Q: The target is a winged helix DNA-binding protein from Sulfolobus tengchongensis, with this sequence: MSFVLSEHAKRKVLTEVQERVLLVLSDEFLTVTQVIDLTKTNSSAVLKAINELKEMGLIEEEREKEFPRRRFVKLTEKGKIVAQYLKEIDKILNEQS

The starting binder is this nanobody: QVQLQESGGGLVQAGGSLRLSCAASGSSIYFRTMGWYRQAPGKQRELLASISGGRSPKYADSVKDRFTISRDNAKNTVYLQINSLKPEDTAVYYCNSRILTGIGTYENYWGQGTQVTVSS

The predicted pose of the binder on its target:
Amino acid sequence: MSFVLSEHAKRKVLTEVQERVLLVLSDEFLTVTQVIDLTKTNSSAVLKAINELKEMGLIEEEREKEFPRRRFVKLTEKGKIVAQYLKEIDKILNEQS
Amino acid sequence: QVQLQESGGGLVQAGGSLRLSCAASGSSIYFRTMGWYRQAPGKQRELLASISGGRSPKYADSVKDRFTISRDNAKNTVYLQINSLKPEDTAVYYCNSRILTGIGTYENYWGQGTQVTVSS
């Protein structure tokens, strides 16, 4: 009998910076600069998290076609679901006791 | 840096329909959340509908079965289809462009408004 007992226990783990990025985003576009400002986290860490979250399919990025050609990001449908669960976790953890 | 111009208002009988347009200039609406508000005399301006850059529409409960917001990014224009109009829908209708600047705060740009008058 071959059985994978721990597959659910080995779920992907989001970093703190990745979670902060997901929590400030929505289906509205923000610039990468706005995400850095809202997360209160250094730019290098946020840029790394954005790239990782894109690869996970949780956010998407589009660049303006015209000057200044800013990078814009928003949650994907999957990202919105994850962000909602993160909000519920935060709410429970911050309710005390 | 975005300028908004509403059009399509006018006088209409109750039960009728209008399509309001909001033409944007100076900047693309592609990444912006766009919205429609109205203000009747003596009342506060109220949000009717918004549509994100991701094209997710949201509606006030009072209008969700009668109003439809849409965007045409190629024409840099937002529309509000307003159906089954009632005299209480009489108001100045405003287009809005917003950019999120913090948790729960927005930078807003407004058009001049277009009058909708519904006769009984």

How does it sit on the target?

A: All structures here are computed, and effects on binding are judged by a model, not measured. Numbering runs sequentially along each chain, not by an antibody scheme.

In the binder's CDR1 loop, Y30 hydrogen-bonds to target E62, F31 lies against target F29, E62, E64 and F72, and T33 meets target E28. In CDR2, S52 and S56 hydrogen-bond to target D27. In CDR3, R98 forms a salt bridge with target E28, and L100 rests on target L30.

Q: The first step mutates the binder from I to R at position 103 and T to G at 105. What happens?

A: I103 only grazes target L38, and T105 has no steady contact. The modelled interaction gets stronger, so this becomes the parent sequence, which the next step builds on and is compared with. Neither new residue adds a contact, though binder Y30 now also leans on target F29. The local contacts don't explain the gain.

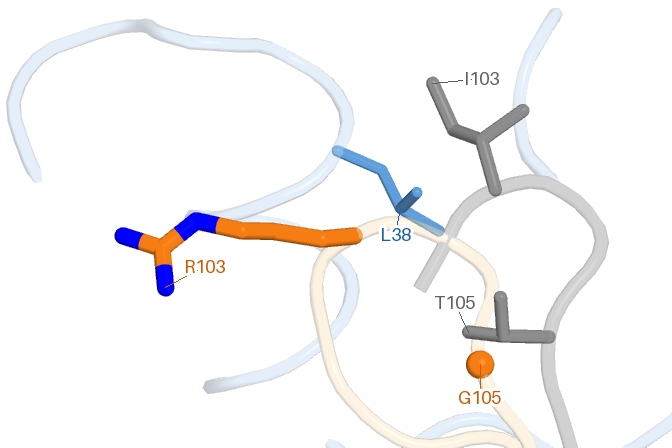
I to R at 103 and T to G at 105 near target L38, with old side chains overlaid in gray, new ones in orange and target residues in blue. In every panel, a dashed line is a polar contact in that particular model; a bond that most other predictions lack is treated as absent in the text.

Q: What about F to A at position 31 and G to S at 104?

A: F31 sits among target F29, E62, E64 and F72, while G104 brushes target L38. The variant is far less likely to bind, by the model, and has no reliable pose. Losing the ring's packing is a plausible cause, though the two mutations can't be separated.

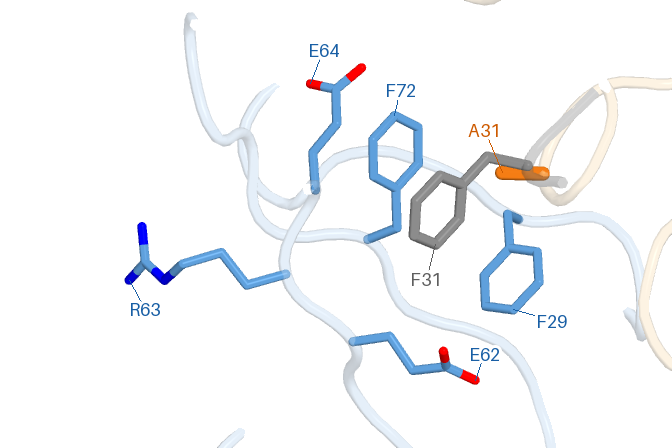
F to A at 31, overlaid on the parent's pose beside target F29, E62, E64 and F72.

Q: And S to K at position 52, with I to M at 99?

A: S52 hydrogen-bonds to target D27 and touches target E28; I99 has no regular partner. Predicted binding is weaker, so the parent sequence stays. K52 makes a salt bridge with target D27 and M99 reaches target F72, but binder G54 and S56 lose their hydrogen bonds to D27. The long lysine may displace CDR2, which now contacts target K74 and E77.

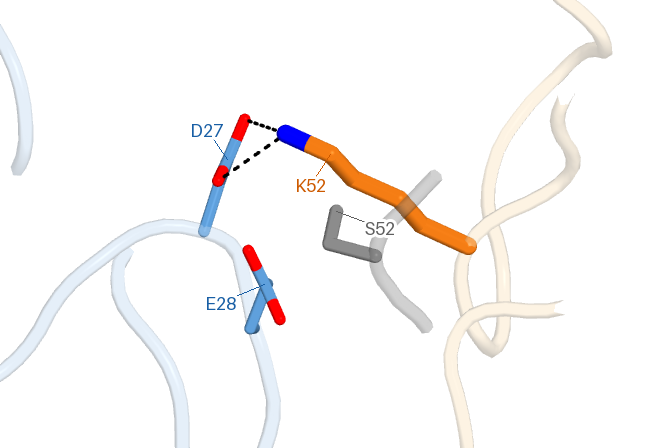
S to K at 52, beside target D27 and E28.

Q: How do Y to A at position 30 and S to E at 52 fare?

A: Y30 lies against target F29 and bonds to target E62, and S52 bonds to target D27. The modelled interaction gets much weaker, with no dependable placement. Removing the ring probably costs packing, and glutamate may be repelled by the target's acidic D27 and E28.

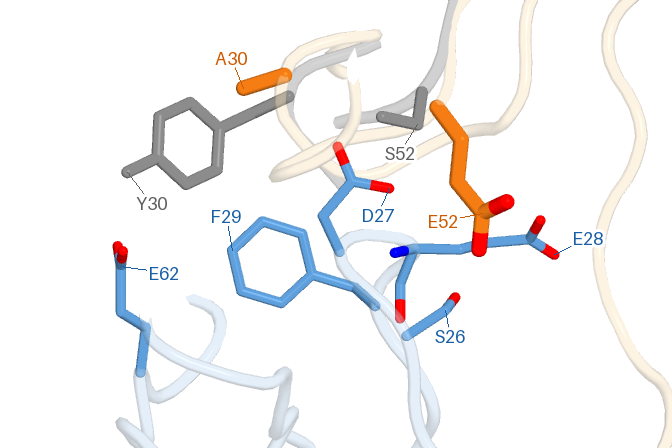
Y to A at 30 and S to E at 52, overlaid on the parent's pose near target D27, E28, F29 and E62.

Q: What follows from F to S at position 31 and S to P at 56?

A: F31 covers the patch around target F29 and F72, and S56 bonds to target D27. The model finds binding much less likely and cannot settle on a pose. Serine presumably can't replace the ring, and proline lacks a hydroxyl for the hydrogen bond.

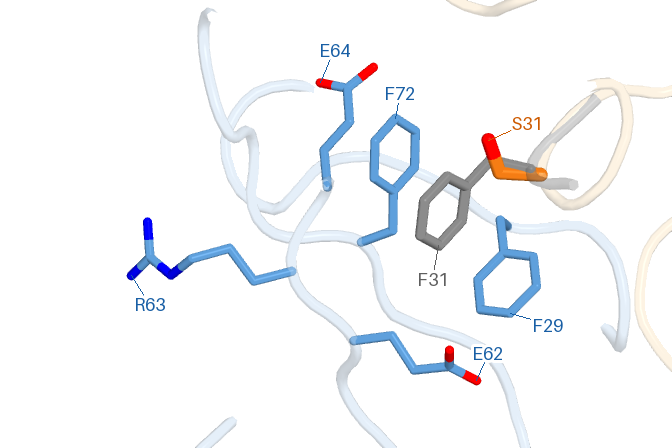
F to S at 31, overlaid on the parent's pose among target F29, E62, E64 and F72.

Q: Next come T to L at position 33 and L to A at 100. What do they do?

A: In the parent, T33 only skims target E28, while L100 rests on target L30 and bonds through its backbone to target Q34. This variant is predicted to bind much more tightly and becomes the parent sequence. L33 packs against target E28. A100 keeps the L30 contact, its backbone now bonding to target R70, and binder S56 gains a bond to target K80. Leucine may fill a gap while alanine lets CDR3 settle, but neither can be credited alone.

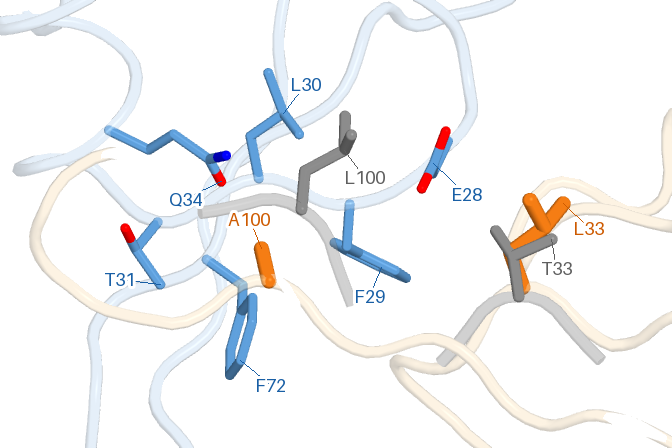
T to L at 33 and L to A at 100, with target E28, L30 and Q34.

Q: What about F to Y at position 31 and R to N at 55?

A: F31 still lies against target F29, E62, E64 and F72, and R55 grazes target D27. Binding is far less likely, by the model, and no trustworthy pose emerges. The added hydroxyl may suit that patch poorly, or losing a positive charge near an acidic surface may matter.

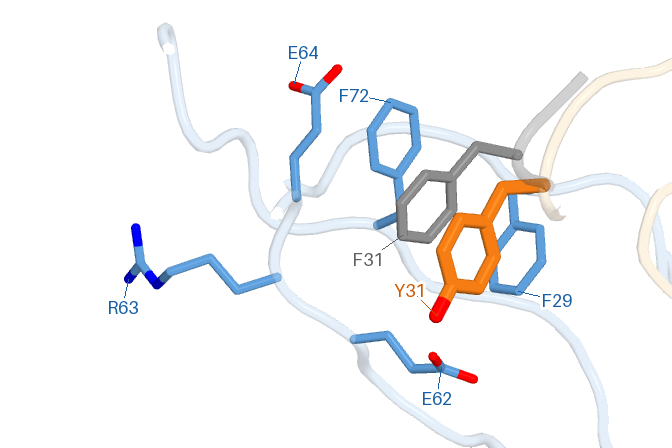
F to Y at 31, overlaid on the parent's pose beside target F29, E62 and F72.

Q: And R to L at position 103, with Y to L at 106?

A: R103 brushes target T33, and Y106 lies on target L30. The modelled interaction weakens sharply. Neither leucine holds a steady contact, which suggests that the lost tyrosine packing is part of the cost.

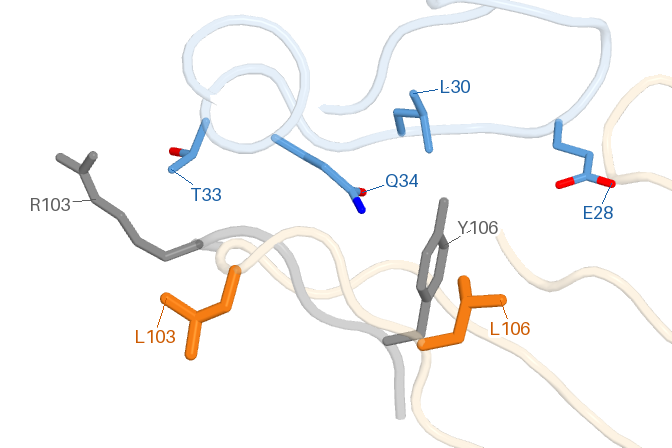
R to L at 103 and Y to L at 106, near target L30 and T33.

Q: What comes of F to Y at position 31 with A to P at 100?

A: F31 occupies the patch by target F29 and F72; A100 touches target L30 and bonds to target R70. The pair is predicted to bind far more weakly. Y31 adds a hydrogen bond to target E62 and P100 adds packing against target T31 and F72, while binder S56 loses target K80. These contacts don't readily explain so large a drop; burying a hydroxyl or stiffening the loop might.

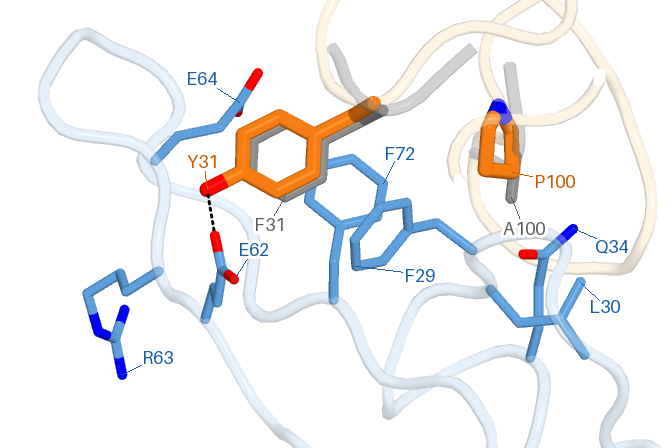
F to Y at 31 and A to P at 100, with target F29, L30, E62 and F72.

Q: How about S to T at position 56 and Y to K at 106?

A: S56 bonds to target D27 and K80, and Y106 rests on target L30. The modelled interaction gets weaker. T56 keeps only the D27 bond, and K106 merely skims target E28 and Q34. Losing the ring against L30 may again contribute.

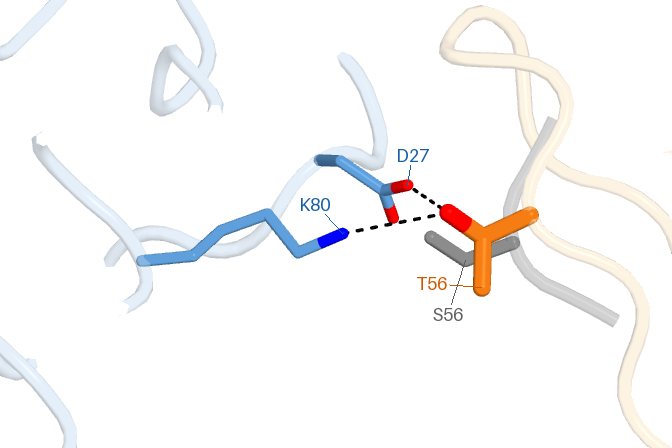
S to T at 56, beside target D27 and K80.

Q: What do G to D at position 54 and R to K at 55 do?

A: G54 makes a backbone-to-backbone hydrogen bond with target D27, which R55 lightly touches. By the model, this variant is much less likely to bind, and its placement is uncertain. Aspartate could crowd the turn and repel D27.

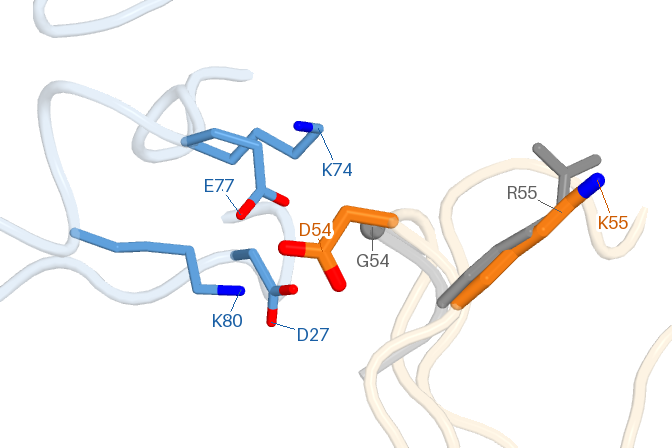
G to D at 54 and R to K at 55, overlaid on the parent's pose near target D27, K74, E77 and K80.

Q: And G to R at position 54, with R to I at 98?

A: G54 bonds to the backbone of target D27, and R98 pairs with target E28. Predicted binding is far weaker, without a reliable pose. Isoleucine cannot form the salt bridge, and the CDR2 turn may need glycine's small size or flexibility.

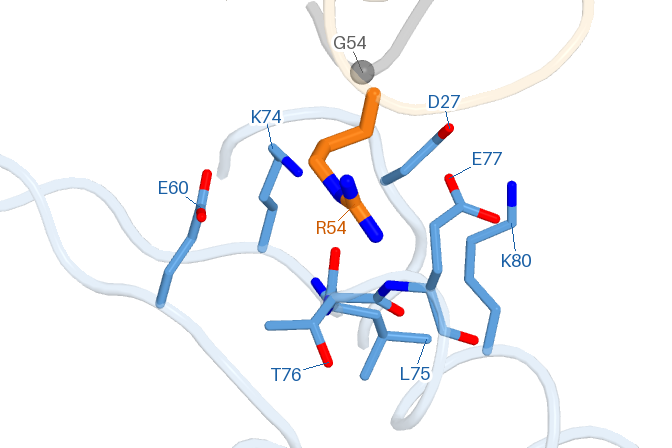
G to R at 54, overlaid on the parent's pose near target D27, K74 and E77.

Q: What happens with A to S at position 100 and T to V at 101?

A: A100 touches target L30 and bonds to target R70, while the backbone of T101 bonds to target T31. The variant is more likely to bind, by the model, and takes over as the parent sequence. S100 keeps the L30 contact and hydrogen-bonds to target Q34 and to both the backbone and side chain of target T31. V101 makes only glancing contacts, the backbone of binder G102 picks up target T31, and binder S56 loses target K80. A small hydroxyl seems to suit this polar spot, though valine may contribute.

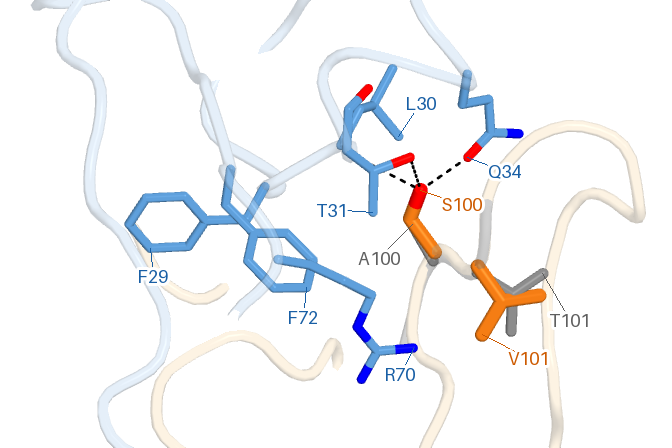
A to S at 100 and T to V at 101, with target L30, T31, Q34 and R70.

Q: What about F to Y at position 31 with R to I at 103?

A: F31 now contacts target F29, E62, R63, E64 and F72, and R103 grazes target T33 and D37. The modelled interaction gets much weaker, leaving no clear pose. Tyrosine is again a suspect, though losing the charge near D37 could also count.

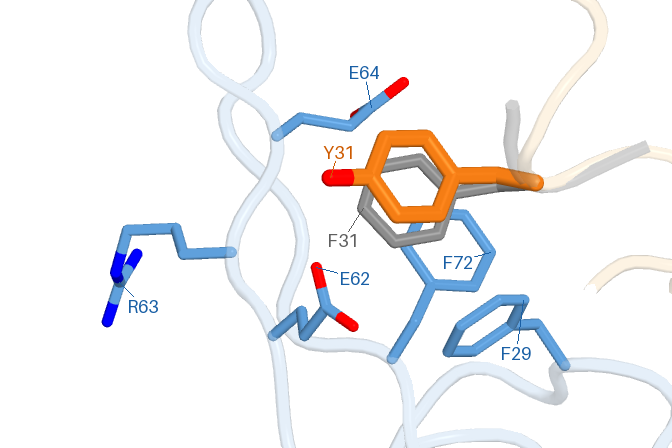
F to Y at 31, overlaid on the parent's pose among target F29, E62, R63, E64 and F72.

Q: And F to Y at position 31 with S to P at 100?

A: F31 fills that same patch, and S100 bonds to target T31 and Q34. This design is predicted to bind much more weakly. Y31 bonds to target E62 and P100 lies against target L30 and F72, but the serine's hydrogen bonds vanish. Binder G102 and Y106 also lose target T31 and L30, respectively, so a loosened CDR3 may share the blame.

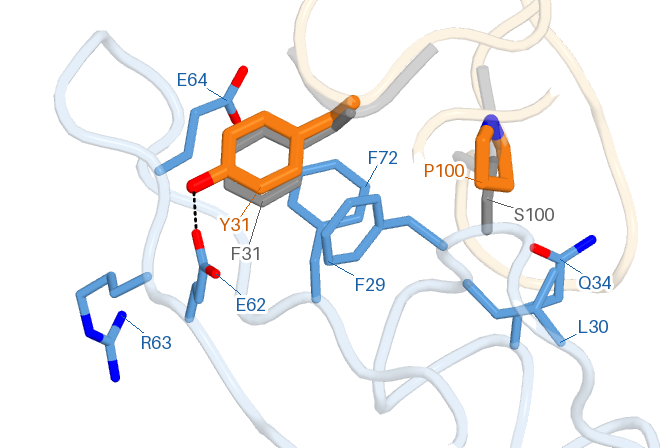
F to Y at 31 and S to P at 100, with target L30, Q34, E62 and F72.

Q: How do F to W at position 31 and G to N at 54 fare?

A: F31 nestles by target F29 and F72, and G54 bonds to the backbone of target D27. The model makes binding far less likely and offers no firm placement. Both replacements are bulkier, and either might overfill a close fit.

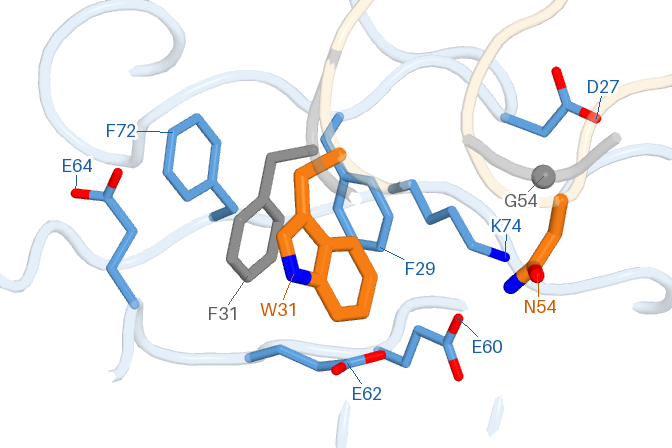
F to W at 31 and G to N at 54, overlaid on the parent's pose near target D27, F29, E62 and F72.

Q: What about R to H at position 98 and G to H at 105?

A: R98 forms the salt bridge with target E28, and G105 brushes target Q34. Predicted binding weakens greatly, and the pose is unreliable. Histidine, shorter and mostly uncharged, probably can't stand in for arginine, and it may also crowd position 105.

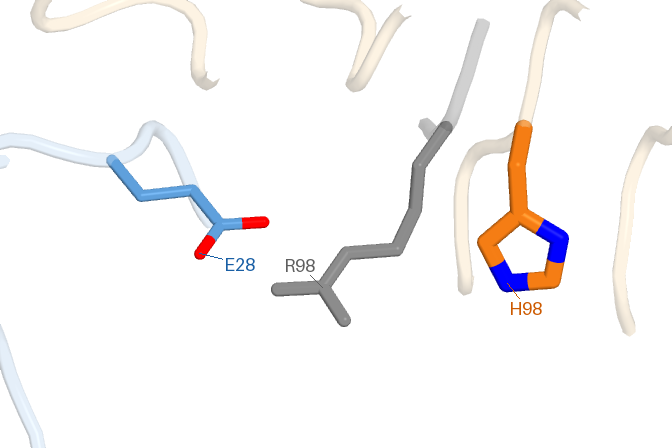
R to H at 98, beside target E28.

Q: And I to T at position 99, with S to D at 100?

A: I99 now leans on target F72, and S100 contacts target L30, T31 and Q34. The modelled interaction becomes far weaker, with no convincing pose. Threonine offers less hydrophobic surface, and burying aspartate's charge beside L30 is probably costly.

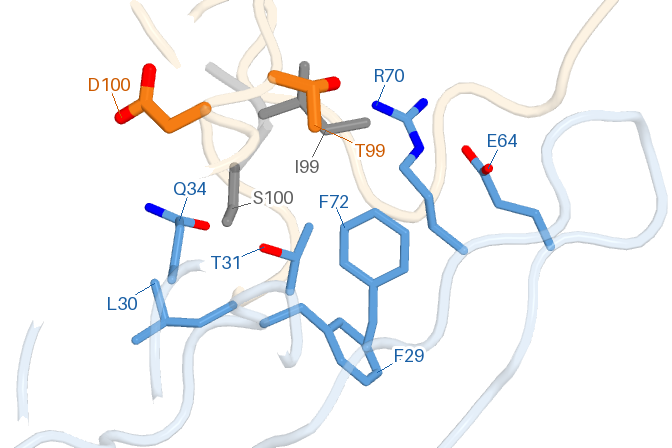
I to T at 99 and S to D at 100, with target L30, T31, Q34 and F72.

Q: Which design comes out best overall?

A: The parent sequence that acquired S100 and V101: QVQLQESGGGLVQAGGSLRLSCAASGSSIYFRLMGWYRQAPGKQRELLASISGGRSPKYADSVKDRFTISRDNAKNTVYLQINSLKPEDTAVYYCNSRISVGRGGYENYWGQGTQVTVSS

It carries T to L at 33, L to S at 100, T to V at 101, I to R at 103 and T to G at 105. It is predicted to bind much more tightly than the starting design, with a confidently modelled interface.

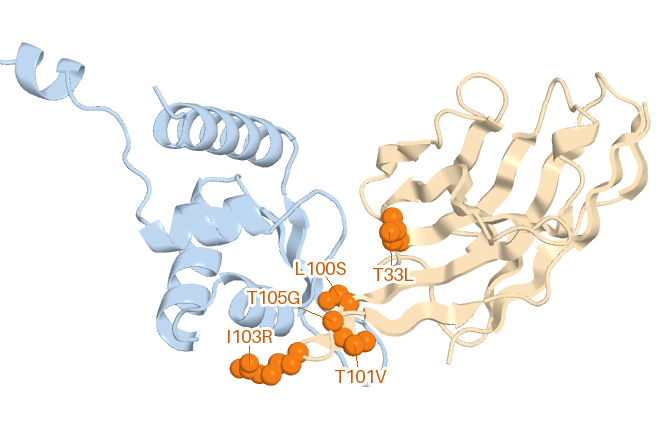
The final complex, with the target pale blue, the binder pale orange and side chains that differ from the start as orange spheres.

Q: What does this target want from a binder?

A: The mutations come in pairs, so preferences at single positions are inferences. In CDR1, the predictions favor Y30 against target F29 and E62, phenylalanine at 31 against target F29 and F72, and leucine at 33 against target E28. Around the target's acidic D27 and E28, they favor a compact, hydrogen-bonding CDR2 with S52, G54 and S56, plus a salt bridge from binder R98. Further along CDR3, they favor hydrophobic I99 on target F72, aromatic Y106 on target L30, and a small, uncharged residue at 100, especially serine bonding to target T31 and Q34.

The predictions disfavor every variant that replaces binder F31, even with another aromatic, and those that replace G54, R98 or Y106. They also argue against long, charged side chains at 52 and proline or aspartate at 100, even where a mutation adds contacts.